# Designing a nanobody against a DUF952 protein

How can one binder suit a surface where oily side chains lie beside charged and polar ones? Burying hydrocarbon is generally favorable, but burying a polar group strips away water that the partner must replace. This site, on a DUF952 domain-containing protein from Diaporthales, poses that problem. All structures and binding changes here are computational predictions, not observations.

Target sequence: MPAPSVLPEFVYKIVDSAPPSPLPRVFPPSDLDKQDGFIHLSTGRQVPITAGLFFASHTTLWLIKIRLAALTAEPATGNMVKWDDPPNDNDGCPHLYGNFGAVEVDSVQEFERKTGCSAGGYGQDEEWKDVFAASKWLE

Starting nanobody: QLQLVESGGGLVQAGGSLRLSCTASGSSDIMGWFRQGPGKEREFVAVIQWNSGFTYYVDSVKGRFTISRDNAKNTLYLQMNSLKSEDTAVYYCAADARSLYRYSYWGKGTRVTVSS

Computed backbone of the complex, before any changes:
Amino acid sequence: MPAPSVLPEFVYKIVDSAPPSPLPRVFPPSDLDKQDGFIHLSTGRQVPITAGLFFASHTTLWLIKIRLAALTAEPATGNMVKWDDPPNDNDGCPHLYGNFGAVEVDSVQEFERKTGCSAGGYGQDEEWKDVFAASKWLE
Amino acid sequence: QLQLVESGGGLVQAGGSLRLSCTASGSSDIMGWFRQGPGKEREFVAVIQWNSGFTYYVDSVKGRFTISRDNAKNTLYLQMNSLKSEDTAVYYCAADARSLYRYSYWGKGTRVTVSS
């Protein structure tokens, strides 16, 4: 399971509801995270793909930008990041065995995609990949 | 239980084309193609979100391969053009994505051989 040859500075949690403000010390896992036994995270390059696949029906998403190094900076947490799936991808998906919260988070950004958006008279929805491609915040 | 049956593999000259098919026994929102070349690990090729039509491709096949679907036949396709020897592999259909590259159901595969 290959980690990237150069580890990214940030990884992201995609959520479909506004995170608590202020963020809690321990951010609650999603139902999928609980089922799988790890927190599903994404690199900046993976965010558009994950959103397009798993959040296609959503018009608003929040990204929680997490400092990768911070996740394992405190050994007492027992946190471990594994770079799983797919085996042949240069950039495995980051899976956090443990928890994250306010301490590890850099910032949170809300993203909205337009629906019924016209381009030359077409009523075609904006795709998540295009929304995220315009963001300078997403690294 | 979802069953996936691939077809359309064969021997083709470099620069040629093939279309792979995957017939599914039921519906799935996210389906994809993977491949395993000789002595290599299985790798991602392409994915489609069935309802929205969102597609994503590994860089090595962009512009050459097209993933598509036929809802009436419950069938996934991979149109492979400008084939290269590096495309030689067993191609697998996958369904019911659990994460970006993790899928619950897999076909048995169809073999594609690209000769120079």
């Amino acid at each position: 399971m290959p980690a990237p040859s150069v580890l990214p500075e940030f990884v992201y949690k995609i959520v479909d509801s506004a995170p608590p403000s202020p963020l809690p010390r321990v951010f609650p896992p999603s139902d999928l995270d609980k089922q799988d036994g790890f927190i599903h995270l994404s690199t900046g390059r993976q965010v558009p793909i994950t959103a397009g696949l798993f959040f296609a029906s959503h018009t608003t998403l929040w990204l929680i930008k997490i400092r990768l190094a911070a996740l394992t900076a405190e050994p007492a947490t027992g946190n471990m990041v594994k770079w799983d799936d797919p085996p042949n991808d240069n950039d495995g998906c980051p899976h956090l065995y443990g928890n994250f919260g306010a301490v590890e988070v850099d910032s949170v950004q809300e993203f909205e995609r337009k629906t019924g958006c016209s381009a030359g008279g077409y009523g075609q929805d904006e795709e998540w990949k295009d929304v995220f491609a315009a963001s300078k915040w997403l690294e | 239980q979802l069953q996936l049956v691939e077809s359309g593999g064969g021997l083709v000259q470099a620069g040629g084309s093939l279309r792979l098919s995957c017939t599914a026994s039921g519906s799935s929102d996210i389906m994809g193609w993977f491949r395993q070349g000789p002595g290599k690990e299985r790798e991602f090729v392409a994915v489609i979100q069935w309802n929205s039509g969102f597609t994503y491709y590994v860089d090595s096949v962009k512009g050459r391969f097209t993933i598509s679907r036929d809802n009436a036949k419950n069938t996934l396709y991979l149109q492979m053009n400008s084939l290269k020897s590096e495309d030689t592999a067993v191609y697998y259909c996958a369904a019911d994505a659990r994460s970006l590259y993790r899928y619950s159901y897999w076909g048995k595969g169809t073999r594609v051989t690209v000769s120079s």

Residues are numbered sequentially along each chain, without an antibody numbering scheme. Each step makes replacements in the binder and is compared with the best design so far.

## The target's helical face

How does changing Ile30 to Leu alter the interaction?

The predicted interaction is greatly diminished. Ile30 rests against target Leu53 and Phe54, whereas the leucine variant cannot be placed reliably. Moving the side chain's branch point may spoil the fit, but there are no dependable contacts to show it.

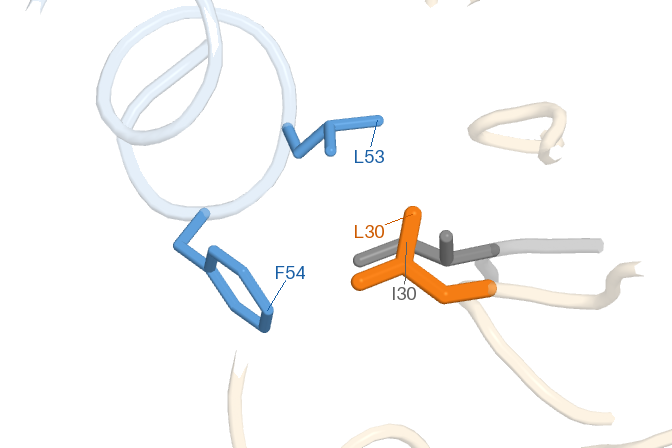
Ile30 to Leu beside target Leu53 and Phe54, with the old side chain gray, the new one orange and target residues blue. The close-ups each come from a single predicted structure, whose polar contacts are dashed; a bond that most other predictions lack is treated as absent in the text.

If Ile30 to Thr and Val47 to Ile were the only differences, would binding remain the same?

No, it is predicted to decrease. Both positions still touch target Leu53, but Thr30 loses target Phe54. A hydroxyl may suit this oily patch poorly, although Ile47 could share the blame.

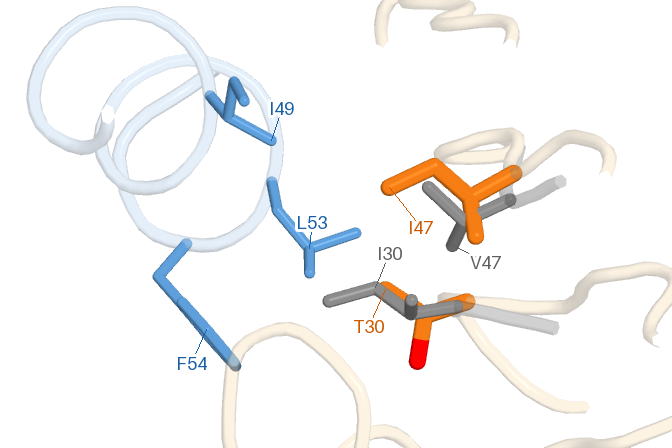
Ile30 to Thr and Val47 to Ile, with target Ile49, Leu53 and Phe54.

What does Leu100 to Ile do to binding?

It enhances predicted binding and is carried forward. Ile100 keeps leucine's contact with target Ile49 and adds target Gln46, while binder Tyr56 gains a hydrogen bond to target Arg45. Branching nearer the backbone seems to fit this helical surface better.

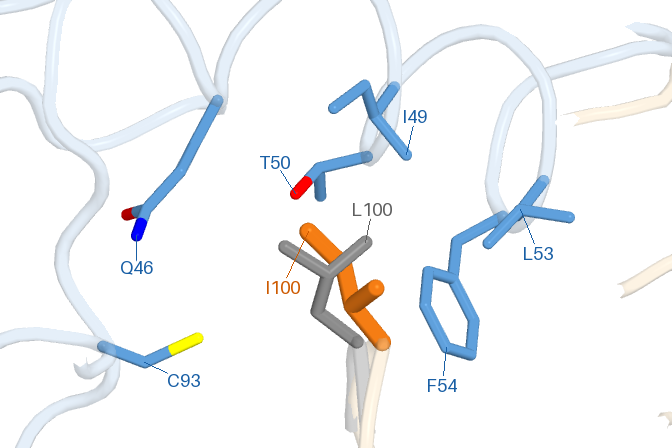
Leu100 to Ile among target Gln46, Ile49, Thr50 and Cys93.

## Around the target's histidines

Does Ser99 to His weaken binding?

Yes, in the model it does. Serine only grazes target Phe54 and Asp85. Histidine reaches target Cys93, but binder Ile100 loses target Gln46, suggesting that the ring fits at its neighbor's expense.

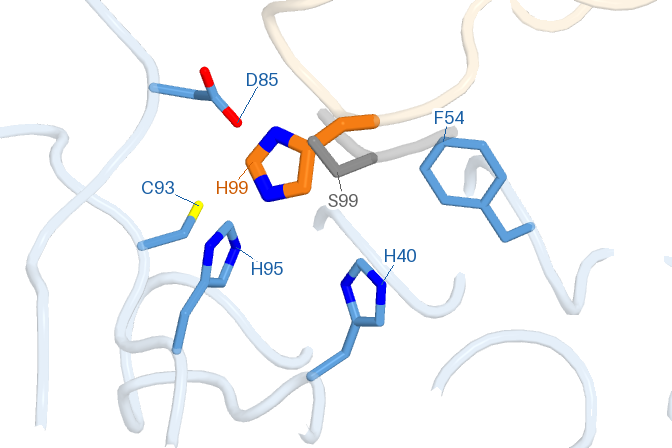
Ser99 to His near target His40, Asp85, Cys93 and His95.

Is Ser99 to Glu beneficial, detrimental or neutral?

Beneficial for computed binding, so it stays. Where serine hardly made contact, glutamate lies against target His40, Cys93 and His95 and hydrogen-bonds to both histidines. These bonds apparently outweigh any repulsion from nearby target Asp85.

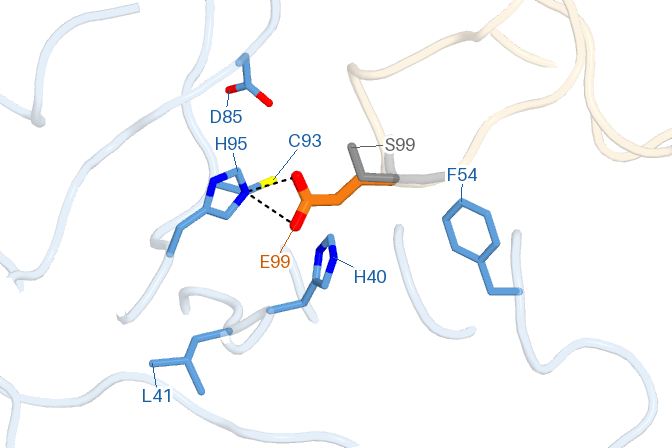
Ser99 to Glu with target His40, Asp85, Cys93 and His95.

## The periphery and the contact loops

What is the verdict on Ser104 to Asp?

Strongly detrimental, the model predicts. Neither residue steadily touches the target, yet the nanobody shifts. Its Phe44 and Val47 gain contacts around target Asn88, while its Phe54 loses target Ile49, its Ala97 loses target Phe54, and its Arg98 loses a salt bridge to target Asp36. The added charge presumably acts indirectly.

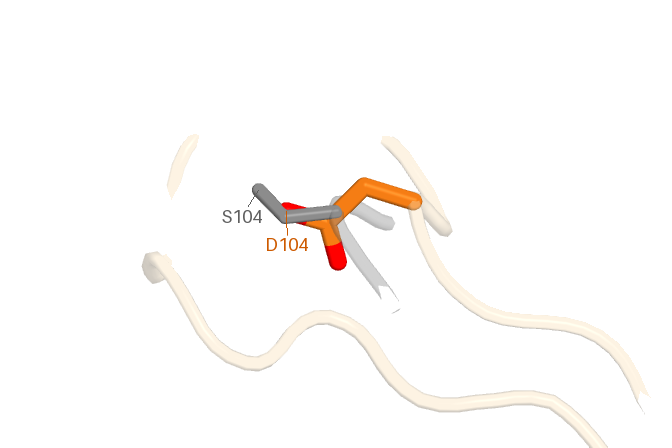
Ser104 to Asp, with no target residue close enough to draw.

How do Ile30 to Val and Trp50 to Met alter the interaction?

The modelled interaction is enhanced, and both are kept. The smaller valine still touches target Leu53 and Phe54, and binder Gln49 gains contact with target Ala56. Position 50 has no stable target contact before or after. Neither replacement can be credited alone.

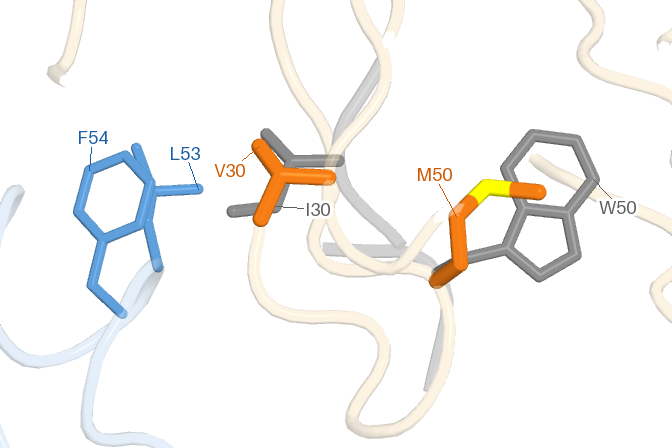
Ile30 to Val and Trp50 to Met, with target Leu53 and Phe54.

With Tyr101 to Asn as the only change, would binding stay the same?

No, it is expected to fall. Tyrosine lies against target Asp85 and Asp91 and hydrogen-bonds to the latter, while asparagine touches target Pro86 instead, probably for lack of reach. Binder Ile100 also loses target Gln46, and a new salt bridge from binder Arg102 to target Asp36 does not compensate.

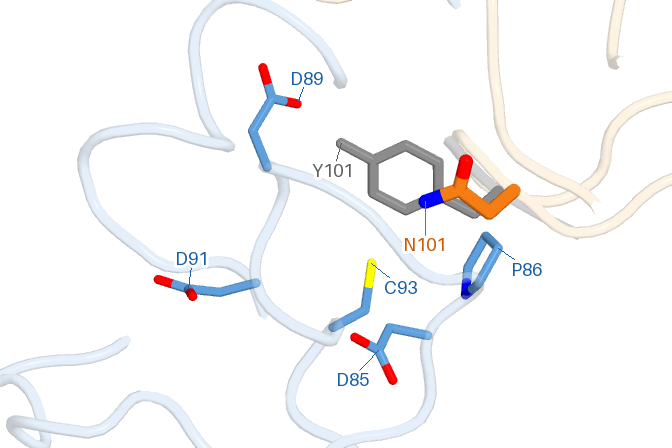
Tyr101 to Asn near target Asp85, Pro86 and Asp91.

## Across the helix and the polar patch

What do Phe54 to Tyr and Glu99 to Leu do to binding?

They severely impair predicted binding. Tyrosine keeps the ring's contacts with target Ile49, Gly52, Leu53 and Lys129. Leucine touches target His40 but cannot form glutamate's hydrogen bonds, and binder Ile100 loses target Gln46. Position 99 is the likelier cause, though the pairing leaves this open.

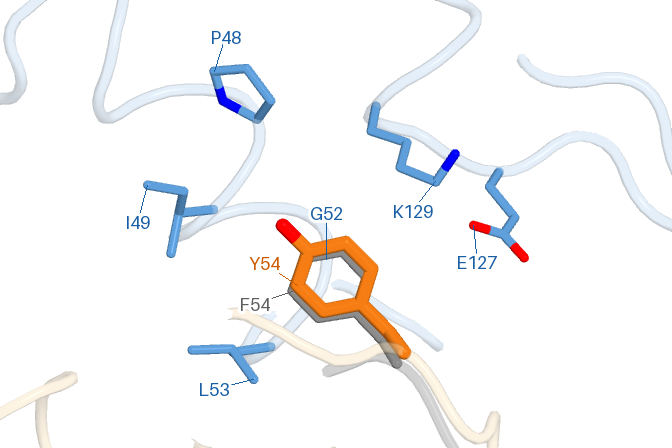
Binder Phe54 to Tyr beside target Ile49, Gly52, Leu53 and Lys129.

Do Val47 to Trp and Ala97 to Val weaken binding?

Yes, computed binding drops sharply. Trp47 adds target Gly52 to its Leu53 contact, and Val97 adds target Leu53 to its Phe54 contact. But the binder moves: its Val30 loses target Phe54 and its own Phe54 loses target Ile49. The extra bulk seems to displace existing packing, despite new hydrogen bonds from binder Gln49 to the target backbone.

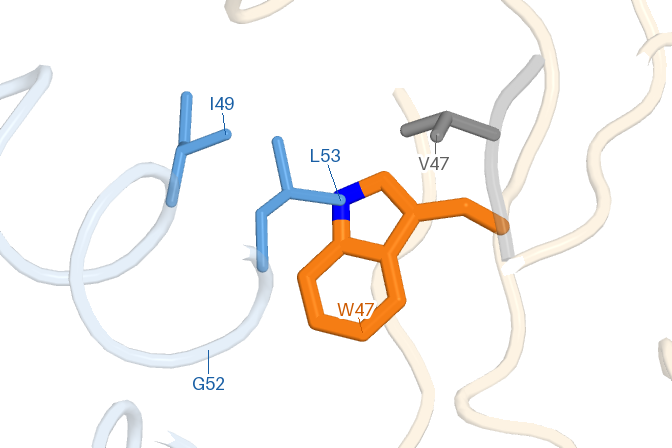
Val47 to Trp beside target Ile49, Gly52 and Leu53.

Are Glu99 to Arg and Arg102 to Lys together beneficial, detrimental or neutral?

Highly detrimental to predicted binding. Arg99 touches target His40 without glutamate's hydrogen bonds, and Lys102 gives up arginine's contact with target His95. Reversing the charge at 99 removes a hydrogen-bond acceptor that the histidines probably favor, but either replacement may contribute.

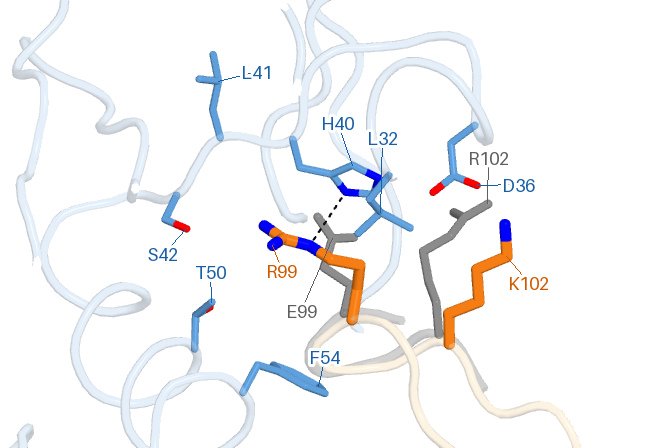
Glu99 to Arg and Arg102 to Lys, with target Asp36, His40 and Phe54.

What is the verdict on Val30 to Ile with Glu99 to Ser?

Detrimental, according to the model. Both restore starting residues. Position 30 keeps the same partners, but serine loses the histidine hydrogen bonds, and binder Tyr56 loses its bond to target Arg45. This agrees with glutamate's earlier advantage over serine.

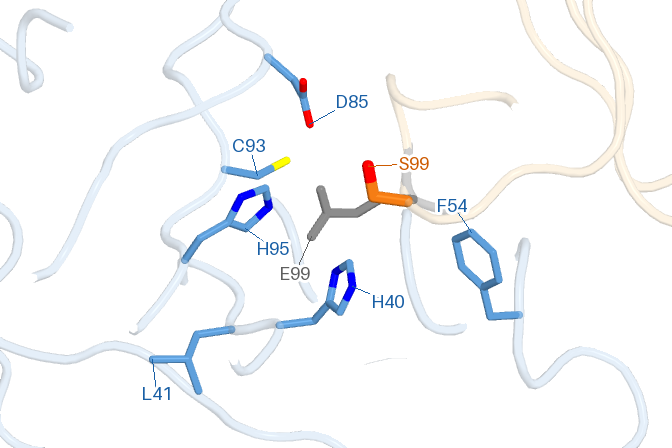
Glu99 to Ser near target His40, Cys93 and His95.

How do Phe54 to Asn and Glu99 to Ser alter the interaction?

The computed interaction is much diminished. Asparagine trades the ring's broad packing for a hydrogen bond to the backbone of target Gly52. The bonds to the target's histidines and Arg45 disappear too, so the loss cannot be assigned to position 54 alone.

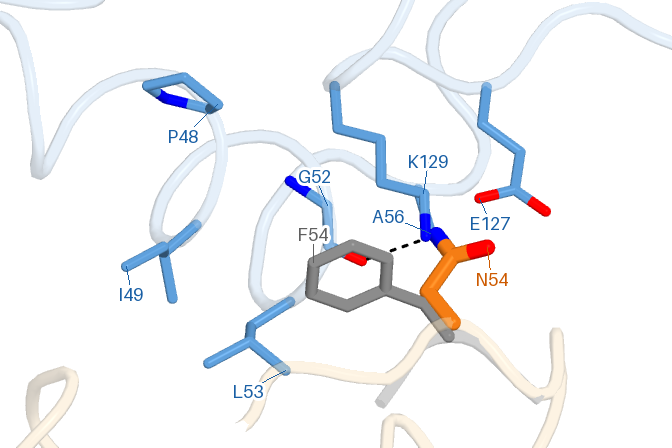
Binder Phe54 to Asn with target Ile49, Gly52, Leu53 and Lys129.

If Phe54 to Gln were the only difference, would binding remain the same?

Yes, it is predicted to stay about the same, and phenylalanine is retained. Glutamine keeps target Gly52 and reaches Glu127, but leaves Ile49, Leu53 and Lys129. The bond to target Arg45 also goes. New contacts from binder Val58 and Tyr101 to the target's acidic loop may offset these losses.

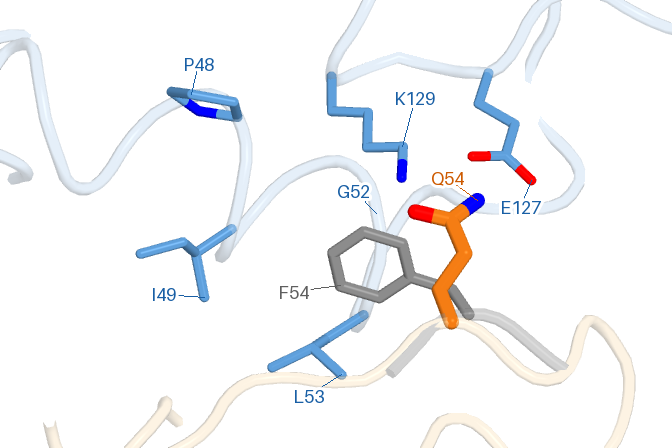
Binder Phe54 to Gln with target Gly52, Leu53, Glu127 and Lys129.

What do Tyr56 to Asp and Arg102 to Trp do to binding?

They badly impair modelled binding, leaving no trustworthy bound arrangement. Beforehand, Tyr56 bonds to target Arg45 and covers target Ile49, while Arg102 touches target His95. Aspartate may be too short or tryptophan too bulky, but the contacts cannot settle it.

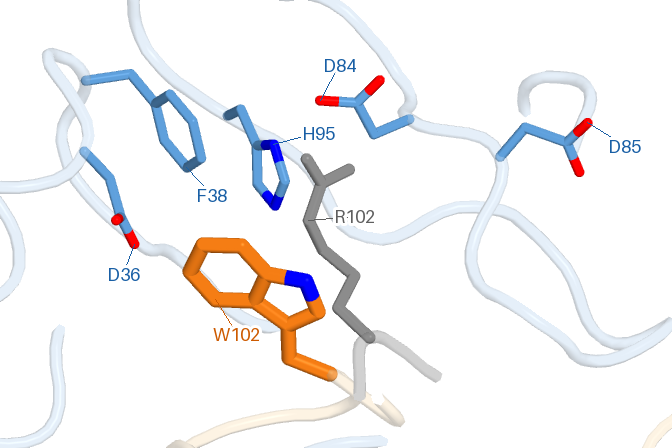
Arg102 to Trp near target Asp36, Phe38, Asp84 and His95.

Do Glu99 to Ser and Tyr101 to Phe weaken binding?

Yes, they are predicted to. Ser99 merely brushes target Phe54. Phe101 lies against target Asp85, Pro87 and Cys93 but lacks tyrosine's bond to target Asp91. Both replacements remove hydrogen bonds, and the new packing apparently cannot make up for them.

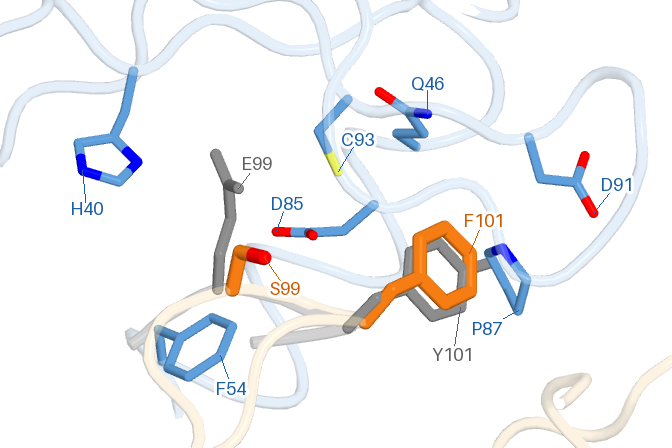
Tyr101 to Phe and Glu99 to Ser, with target His40, Asp85, Pro87 and Asp91.

Is Val30 to Tyr beneficial, detrimental or neutral?

Detrimental to expected binding. Tyrosine keeps valine's contacts with target Leu53 and Phe54 and hydrogen-bonds to the Leu53 backbone. However, binder Gln49 loses target Ala56 and binder Phe54 loses target Lys129, suggesting that the large ring disturbs packing elsewhere.

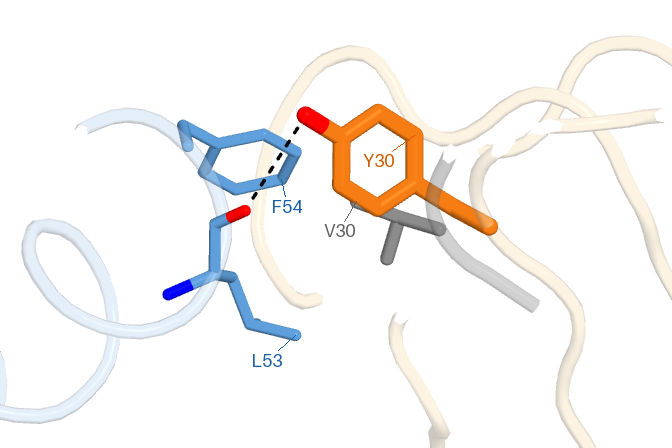
Val30 to Tyr beside target Leu53 and Phe54.

## The whole interface

The best design overall carries Ile30 to Val, Trp50 to Met, Ser99 to Glu and Leu100 to Ile. It is predicted to bind far better than the starting nanobody, with a confidently modelled interface.

Final nanobody: QLQLVESGGGLVQAGGSLRLSCTASGSSDVMGWFRQGPGKEREFVAVIQMNSGFTYYVDSVKGRFTISRDNAKNTLYLQMNSLKSEDTAVYYCAADAREIYRYSYWGKGTRVTVSS

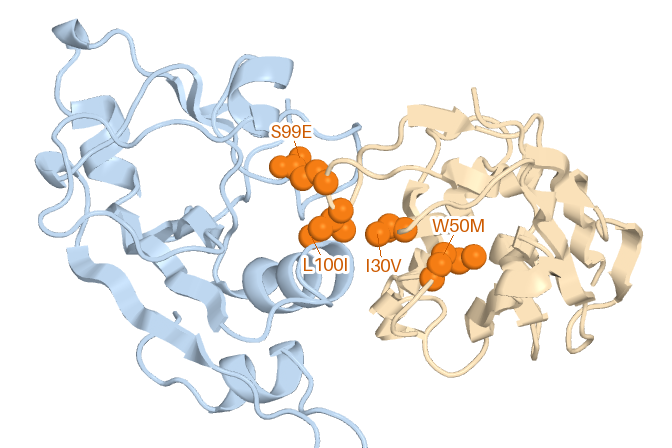
The final complex, with the target pale blue, the binder pale orange and side chains that differ from the start as orange spheres.

On the helical face formed by target Ile49, Leu53 and Phe54, the predictions favor compact hydrophobic side chains: binder Val30, Val47, Ala97 and Ile100. Binder Gln49 and Phe54 extend this packing, though position 54 also tolerates glutamine.

For the polar regions, they favor side chains that reach a specific partner. Binder Glu99 bonds to target His40 and His95, and binder Tyr101 to target Asp91. Binder Tyr56 pairs with target Arg45, Arg98 with target Asp36 and Arg102 with target His95, although no step isolates their contributions.

The predictions argue against leucine or tyrosine at binder position 30, enlarging 47 and 97 together, giving up Glu99 or Tyr101, and placing aspartate at 104. A new contact appears to be worth little when making it disturbs the rest of the interface.